A minibinder against a Staphylococcus GNAT family acetyltransferase

The starting design was a helical minibinder of 65 residues, modelled against a GNAT family acetyltransferase from Staphylococcus, possibly just one domain of that protein. All structures and outcomes here were computed rather than measured, with each mutation's effect inferred from a prediction of the complex.

Target sequence: MYYEQNKVPTEKELKELYHSVGWFNYLTDEFTLTTLLNQSSFFITVKDNEQLIGLVRVITDDISIVYIQDLIVLPAYQRHGIGSELLNQVLNSFQHIRQIVLLTDNEQTKRKFYEKSGLFEVSQNNCLGFMKLNTI

Starting binder sequence: DDDDDPNSPLGQIRRLLGRNDVEEALELLLEVDPDSEEFKEAFAAVKQIIRDAGLSREYEWFFRR

Folding the sequences together gives this model.
């Protein structure tokens, strides 16, 4: 099992990964997943032999803020520490950035997962997060 | 193997959506090849029904990320 930075998998590998976790909005004719990754600032893939099994994708200016957008692990490989390793590699790579942020499901398991790596939910710091979801 | 086959993934998804079983229809999409025209049609139908029914808030988790 090996981790690689900024090496784009095939479109087929990416589609299988995103499909496996039900991220169907990424499975469209309007863009390819390889284009999505090429336009991202930083990403880490993890493969088991020749199989893409996980991904973390980041948007950053490499100065002031990191936004963690995608953190995906194939269902069969979940709960084996792979998600934590991907997250921790991002946190370590961007220790020089003041602000690292993400959005995730409002579930206790997600809260515990991120808190274990030292993140906190933003309302604990008298801060609001806002989002708009466009229907496209 | 025709567009009207009620046992095809699209036929099953249409029946589920006619009963407002959106979550089960989304789970069935995990069994459909994402490169197929069948997947594209079924997913477009799911999105349209969610929008038309005003269910976007209920299914906001589906449209995140």
């Amino acid at each position: 099992m090996y981790y690689e930075q900024n090496k784009v998998p095939t479109e087929k590998e990416l589609k299988e990964l995103y499909h496996s976790v039900g991220w169907f909005n990424y499975l469209t004719d309007e863009f390819t997943l390889t284009t999505l990754l090429n336009q991202s600032s930083f990403f880490i893939t993890v493969k088991d032999n020749e199989q893409l099994i996980g991904l973390v994708r980041v948007i950053t200016d490499d100065i002031s803020i990191v936004y963690i957008q995608d953190l995906i692990v194939l269902p069969a490989y979940q709960r084996h520490g792979i998600g934590s390793e991907l997250l921790n590699q991002v946190l370590n790579s961007f220790q020089h950035i003041r602000q690292i942020v993400l959005l995730t499901d409002n579930e206790q398991t997600k809260r515990k997962f991120y808190e274990k790596s030292g993140l906190f939910e933003v309302s604990q710091n008298n801060c609001l997060g806002f989002m708009k979801l466009n229907t496209i | 193997d025709d567009d009207d086959d009620p046992n095809s993934p699209l036929g099953q998804i249409r029946r589920l959506l006619g009963r407002n079983d959106v979550e089960e229809a989304l789970e069935l999409l995990l069994e459909v090849d994402p490169d197929s025209e069948e997947f594209k049609e079924a997913f477009a139908a799911v999105k349209q029904i969610i929008r038309d029914a005003g269910l976007s808030r209920e299914y906001e988790w589906f449209f995140r990320r």

The binder's helices 2 and 3 rested against the target's F24, touching it through L29, L30, F39 and F43. Nearby, the binder backbone at L29 and V32 hydrogen-bonded to target H19, while binder D35 and K40 formed salt bridges with target K15 and D29, respectively. At the binder's C-terminal end, E60, R64 and R65 reached the target's loops around W23, L103 to D105, and L133. Each variant was made from, and compared with, the best design so far, called the reference.

For binding to the target, S56T was predicted to be neutral. Neither serine nor threonine in this binder loop kept up a contact with the target, so the added methyl group apparently had nothing to act on. The starting design remained the reference.

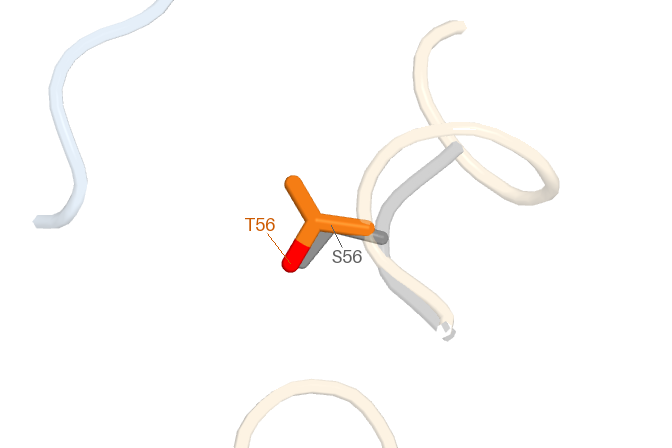
Close-up of S56T, with the old side chain gray and the new one orange; target residues, blue in these views, are too distant to appear here. The close-ups each come from a single predicted structure, whose polar contacts are dashed; only those that persist from model to model count as bonds in the text.

F63E, in helix 4, was a probable wash for binding. The phenylalanine had only grazed target N25 and L133, whereas the glutamate lay against N25 and hydrogen-bonded to it. Binder R64, however, lost its salt bridge with target D105. Gain and loss may have cancelled, and the mutation was not kept.

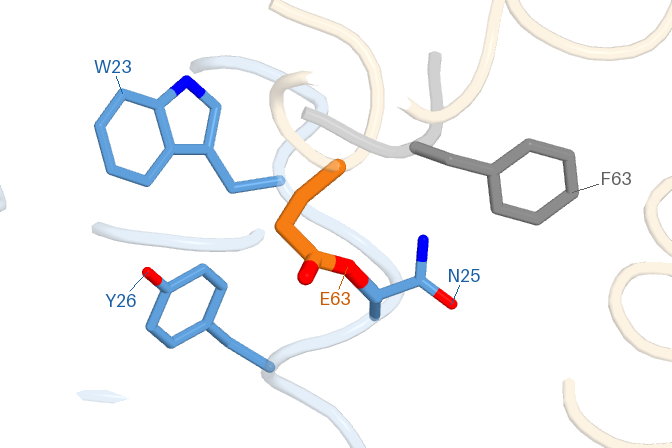
F63E with target residues W23, N25 and Y26.

R65E, at the binder's C-terminus, disfavored binding in the prediction. The arginine had packed against target W23 and T104 and hydrogen-bonded to T104 and the backbone of L103. Glutamate retained only the W23 contact and put a negative charge near target D105. Repulsion between the acids, together with the lost bonds, plausibly explained the decline, and arginine stayed.

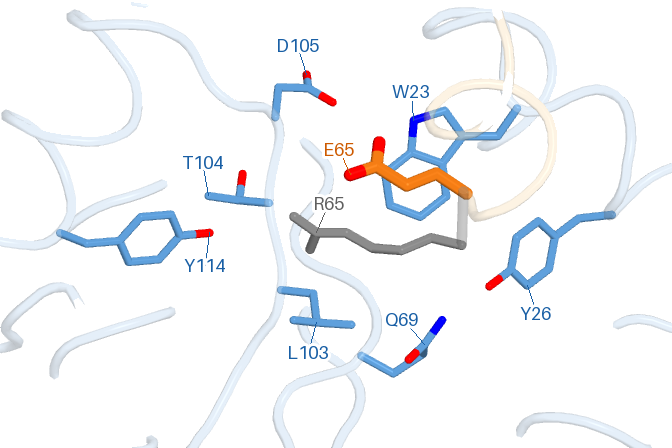
R65E with target residues including W23, L103, T104 and D105.

Following L30D, in helix 2, the complex showed greatly impaired predicted binding. The leucine had rested on target F24, and with aspartate the binder could no longer be placed with confidence. A short, charged side chain is costly to shield from water and probably could not replace leucine against an aromatic ring. The variant was discarded.

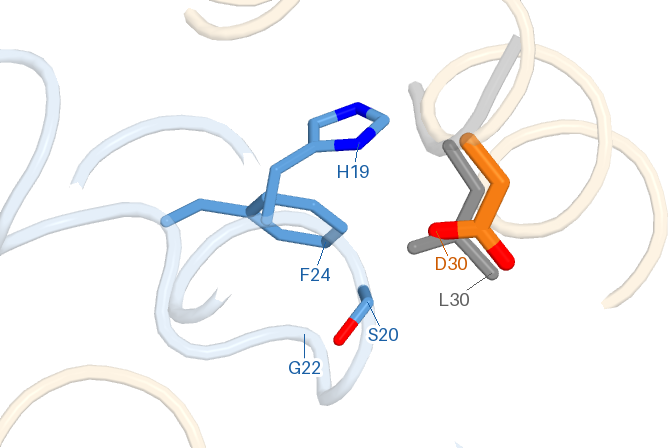
L30D with target residues H19, S20, G22 and F24.

R51Y, in helix 3, was computed to be neutral for binding. Neither the arginine nor the tyrosine touched the target consistently, which may be why trading a charge for a ring mattered so little. The reference was unchanged.

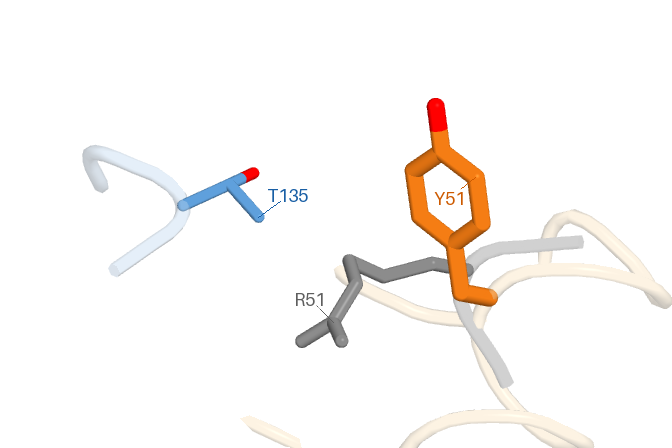
R51Y with target residue T135.

F62V, in helix 4, was a probable improvement in binding. The phenylalanine had merely brushed target F24 and N25, but with valine the backbone at this position hydrogen-bonded to N25. Binder K47 also gained a hydrogen bond to N25, and binder P34 settled against target L27, although binder E37 came near the like-charged target D29. Removing a bulky ring that contributed little may have let the binder seat more closely. This variant became the reference.

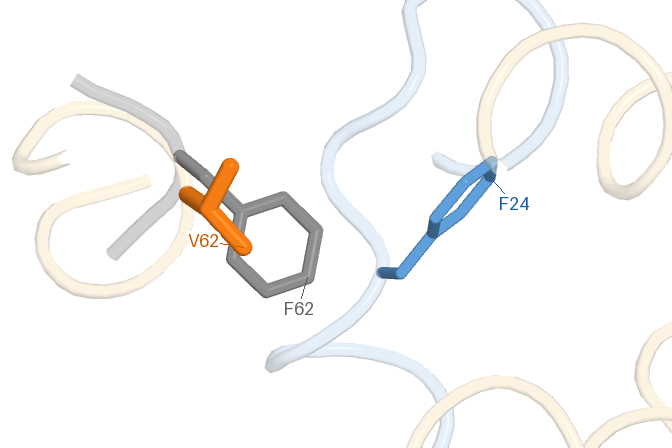
F62V with target residue F24.

V32Q, in the loop after helix 2, had a neutral influence on predicted binding. Both residues hydrogen-bonded to target H19 through the backbone, which a different side chain can leave intact. Farther away, binder K47 and R51 gained hydrogen bonds to the backbone of target I136 and T135, respectively, and binder F63 packed against T135. These additions brought no clear benefit, and valine was retained.

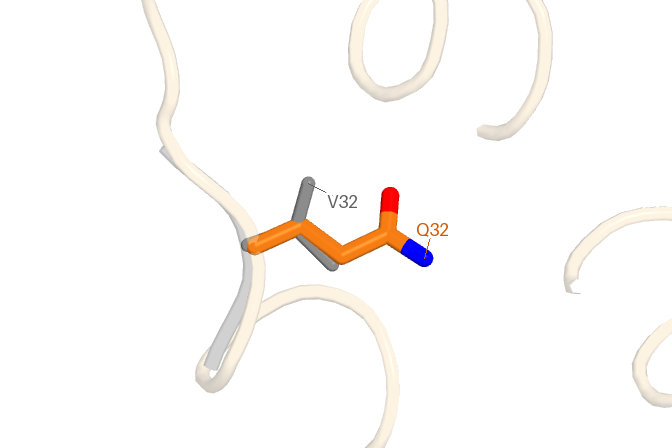
V32Q, with no target residue near enough to be drawn.

Following F43M, in helix 3, the modelled complex showed severely impaired binding. Phenylalanine had packed against both F24 and N25 of the target, while methionine reached only F24, and the binder shifted. Binder W61 picked up target L103 and M131, but the V62 bond to target N25 and the P34 contact with target L27 disappeared. A flexible methionine seemed unable to set the binder's position as the rigid ring had. The mutation was dropped.

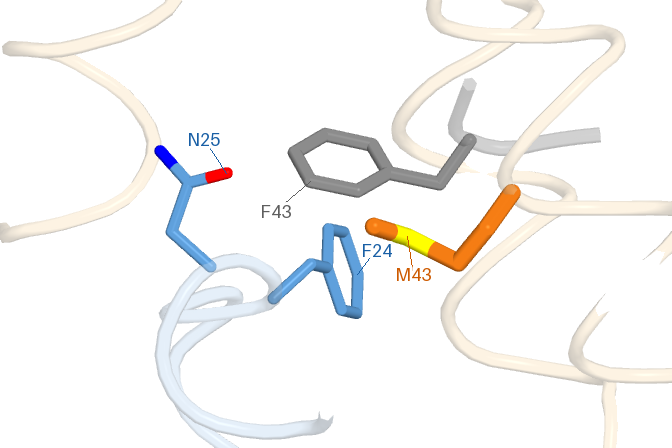
F43M with target residues F24 and N25.

For binding, F39L was predicted to be strongly detrimental. This helix 3 phenylalanine had spanned target H19, F24 and L27, and with leucine no reliable arrangement of the complex emerged. Leucine is also hydrophobic, so the likely loss was the ring's reach and flat surface. Phenylalanine stayed.

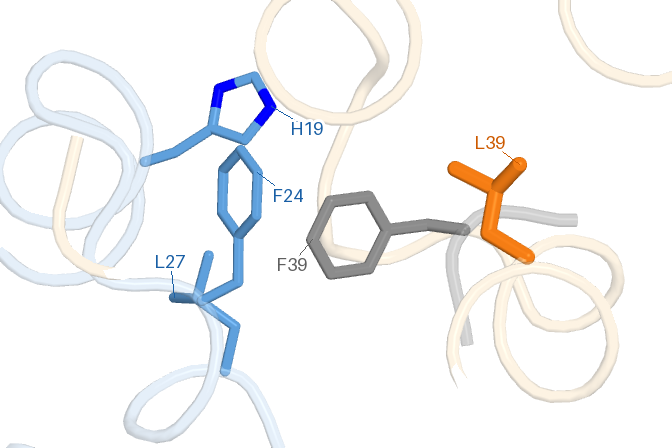
F39L, laid onto the earlier design's pose, with target residues H19, F24 and L27.

R65H was a probable gain for binding. In the current reference, the terminal arginine packed against target W23, made a backbone hydrogen bond to N25 and formed a salt bridge with D105. Histidine kept the W23 contact and bonded to N25 backbone to backbone, but gave up the salt bridge, and binder L26 lost its contact with target F24.

Arginine, glutamate and histidine all touched W23, so that contact alone could not separate them. Seemingly a positive charge was dispensable here, a negative one was unwelcome near D105, and a compact, mostly neutral ring fitted well beside the tryptophan. R65H joined F62V in the reference.

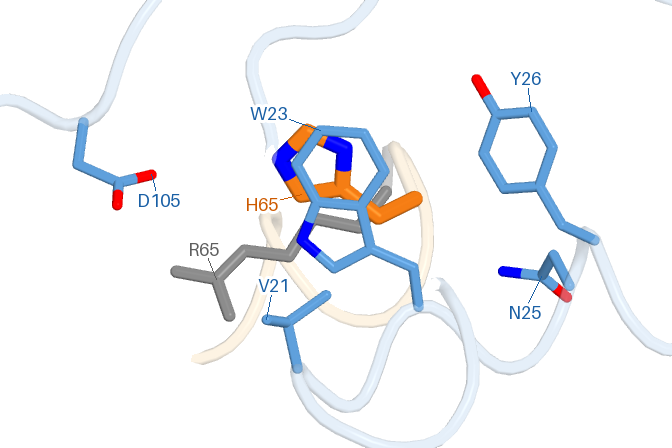
R65H with target residues including W23, N25, Y26 and D105.

L29I, in helix 2, strongly disfavored binding in the model. Isoleucine still packed against target F24, as leucine had, but the backbone hydrogen bond to target H19 was lost, and binder L30 now leaned on H19. Isoleucine branches closer to the backbone than leucine does, which may have nudged the helix out of bonding position. The variant was set aside.

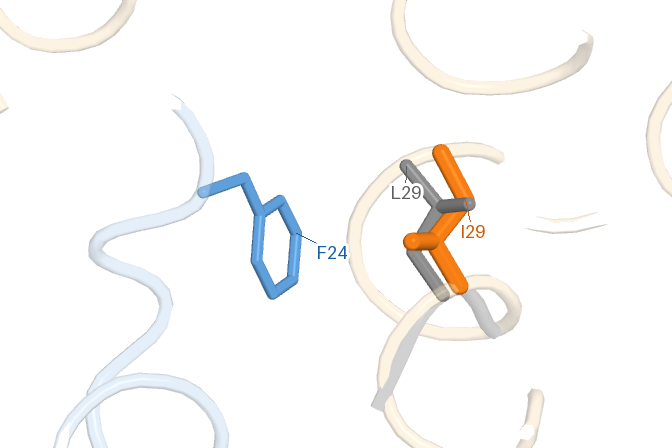
L29I with target residue F24.

Following E60A, in helix 4, the complex showed improved predicted binding. The glutamate had only skimmed target M131 and L133, and alanine just brushed L133. Elsewhere, binder L26 regained target F24, F39 reached target T28, and K47 bonded to the backbone of target I136. Near target D29, both the unfavorable approach of binder E37 and the salt bridge from binder K40 disappeared. Removing a charge beside nonpolar residues may have helped, as may alanine's preference for helices. E60A was carried into the reference.

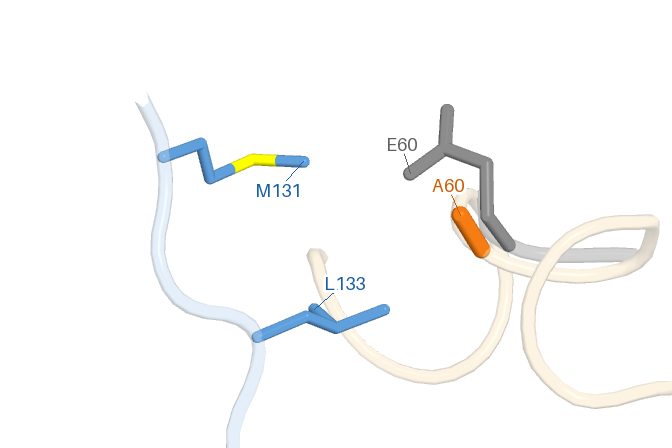
E60A with target residues M131 and L133.

W61P, also in helix 4, was computed to be detrimental to binding. The tryptophan had only light contact with target G22 and D105, and proline with D105 alone. Binder K40 recovered its salt bridge with target D29, but binder F39 lost target T28, and binder K47 and R51 lost their bonds to the backbone of target I136 and T135. Proline lacks the amide hydrogen that a helix uses, so it may have distorted helix 4 and disturbed its neighbors. Tryptophan was kept.

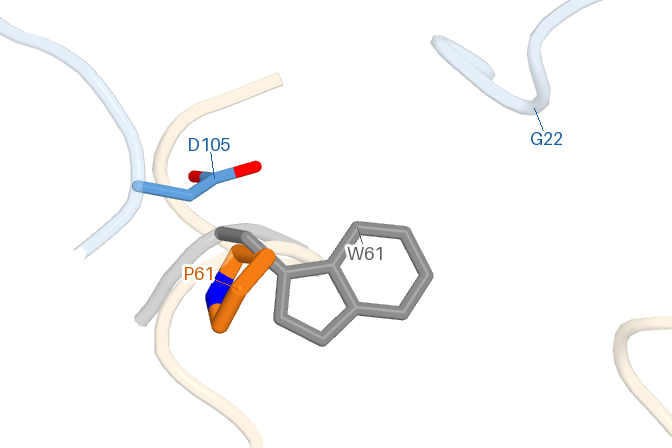
W61P with target residues G22 and D105.

S56T, now on the updated reference, was a probable wash for binding. The loop serine lay just within reach of target L133 and T135, and threonine packed against T135. This small peripheral contact apparently added too little to matter, and serine remained.

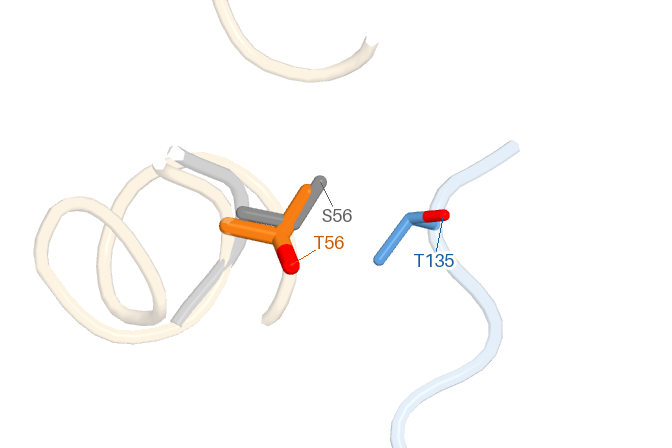
S56T with target residue T135.

E41K, in helix 3, had no clear influence on predicted binding. Neither side chain engaged the target steadily, which probably made the charge reversal tolerable. Binder K40 regained its salt bridge with target D29, while binder F39 lost target T28 and binder H65 lost hydrogen bonds to target W23 and Y26. The mutation was not adopted.

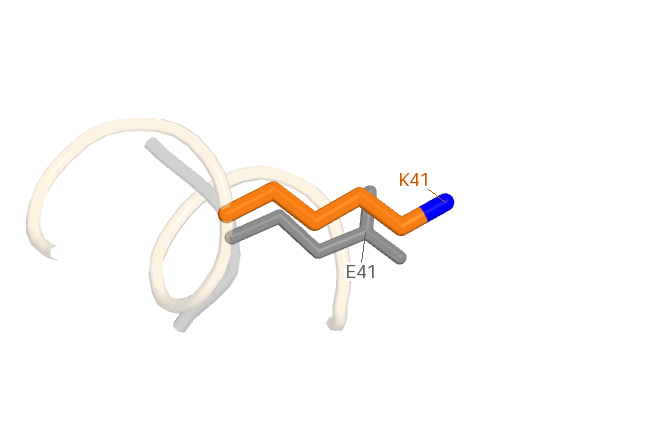
E41K, with no target residue close enough to show.

Following E23D, in helix 2 of the binder, the complex showed essentially unchanged predicted binding. The mutation shortened the side chain while preserving its charge, and neither acid made lasting contact with the target. The reference stood.

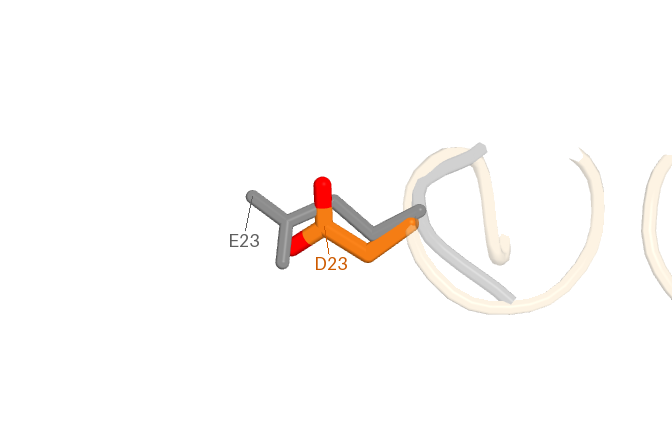
E23D, with no target residue within drawing range.

For binding, K40R in helix 3 was predicted to be neutral. Lysine and arginine each only grazed target T28, so exchanging one long, positive side chain for another apparently changed little. Lysine was retained.

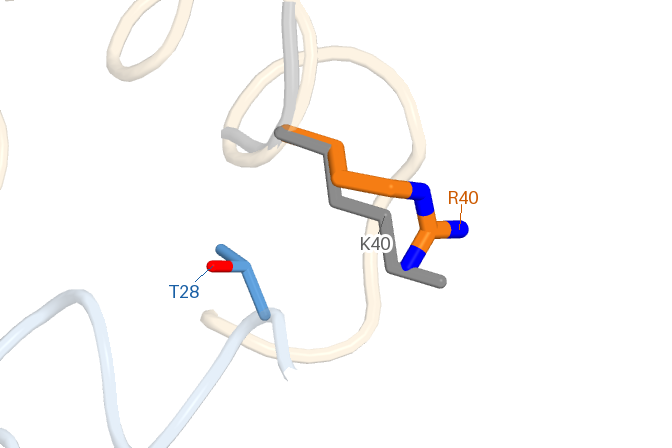
K40R with target residue T28.

The best design overall carried F62V, R65H and E60A. It had a confidently modelled interface and was predicted to bind far better than the starting design.

Final binder sequence: DDDDDPNSPLGQIRRLLGRNDVEEALELLLEVDPDSEEFKEAFAAVKQIIRDAGLSREYAWVFRH

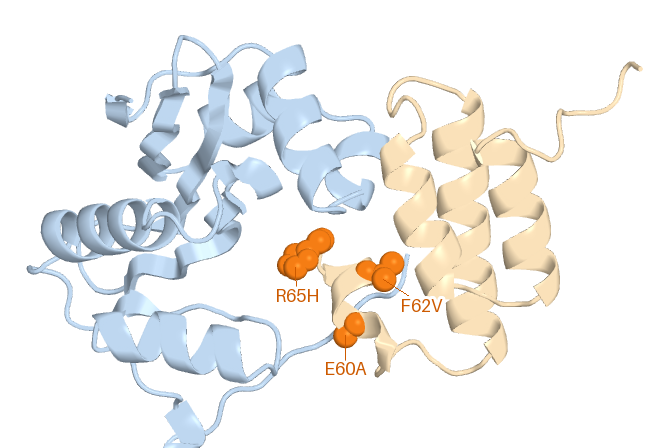
The whole final complex, with the target pale blue, the binder pale orange and the side chains that differ from the start shown as orange spheres.

For this target, the predictions favored a closely fitted hydrophobic cluster around its F24, supplied by binder L26, L29, L30, F39 and F43. They favored phenylalanine at binder 39, spanning target H19, F24, L27 and T28, and at 43, against target F24 and N25. Leucine was preferred at 30, and also at 29, where the backbone bonded to target H19. Even the conservative F39L, F43M and L29I carried large predicted penalties, as did an acid at 30, so shape appeared to matter as well as hydrophobicity.

At the binder's C-terminal end, the predictions favored alanine over glutamate at 60, near target L133, and valine over phenylalanine at 62, with its backbone bonded to target N25. At 65 they favored histidine, which lay against and hydrogen-bonded to target W23 and paired with the backbone of target N25 and Y26. They argued against proline at 61 and against an acid at 65, close to target D105.

Around this core, the final model had salt bridges from binder D35 to target K15 and from binder R64 to target D105, and hydrogen bonds from binder K47 to target N25 and I136. Those binder residues were never mutated, so their importance remained untested. The substitutions tried at binder 23, 32, 40, 41, 51, 56 and 63 made little predicted difference, although 51 and 63 were changed only before they had settled against target T135. Above all, the predictions favored preserving the rings and leucines around target F24 and the backbone hydrogen bonds to target H19 and N25.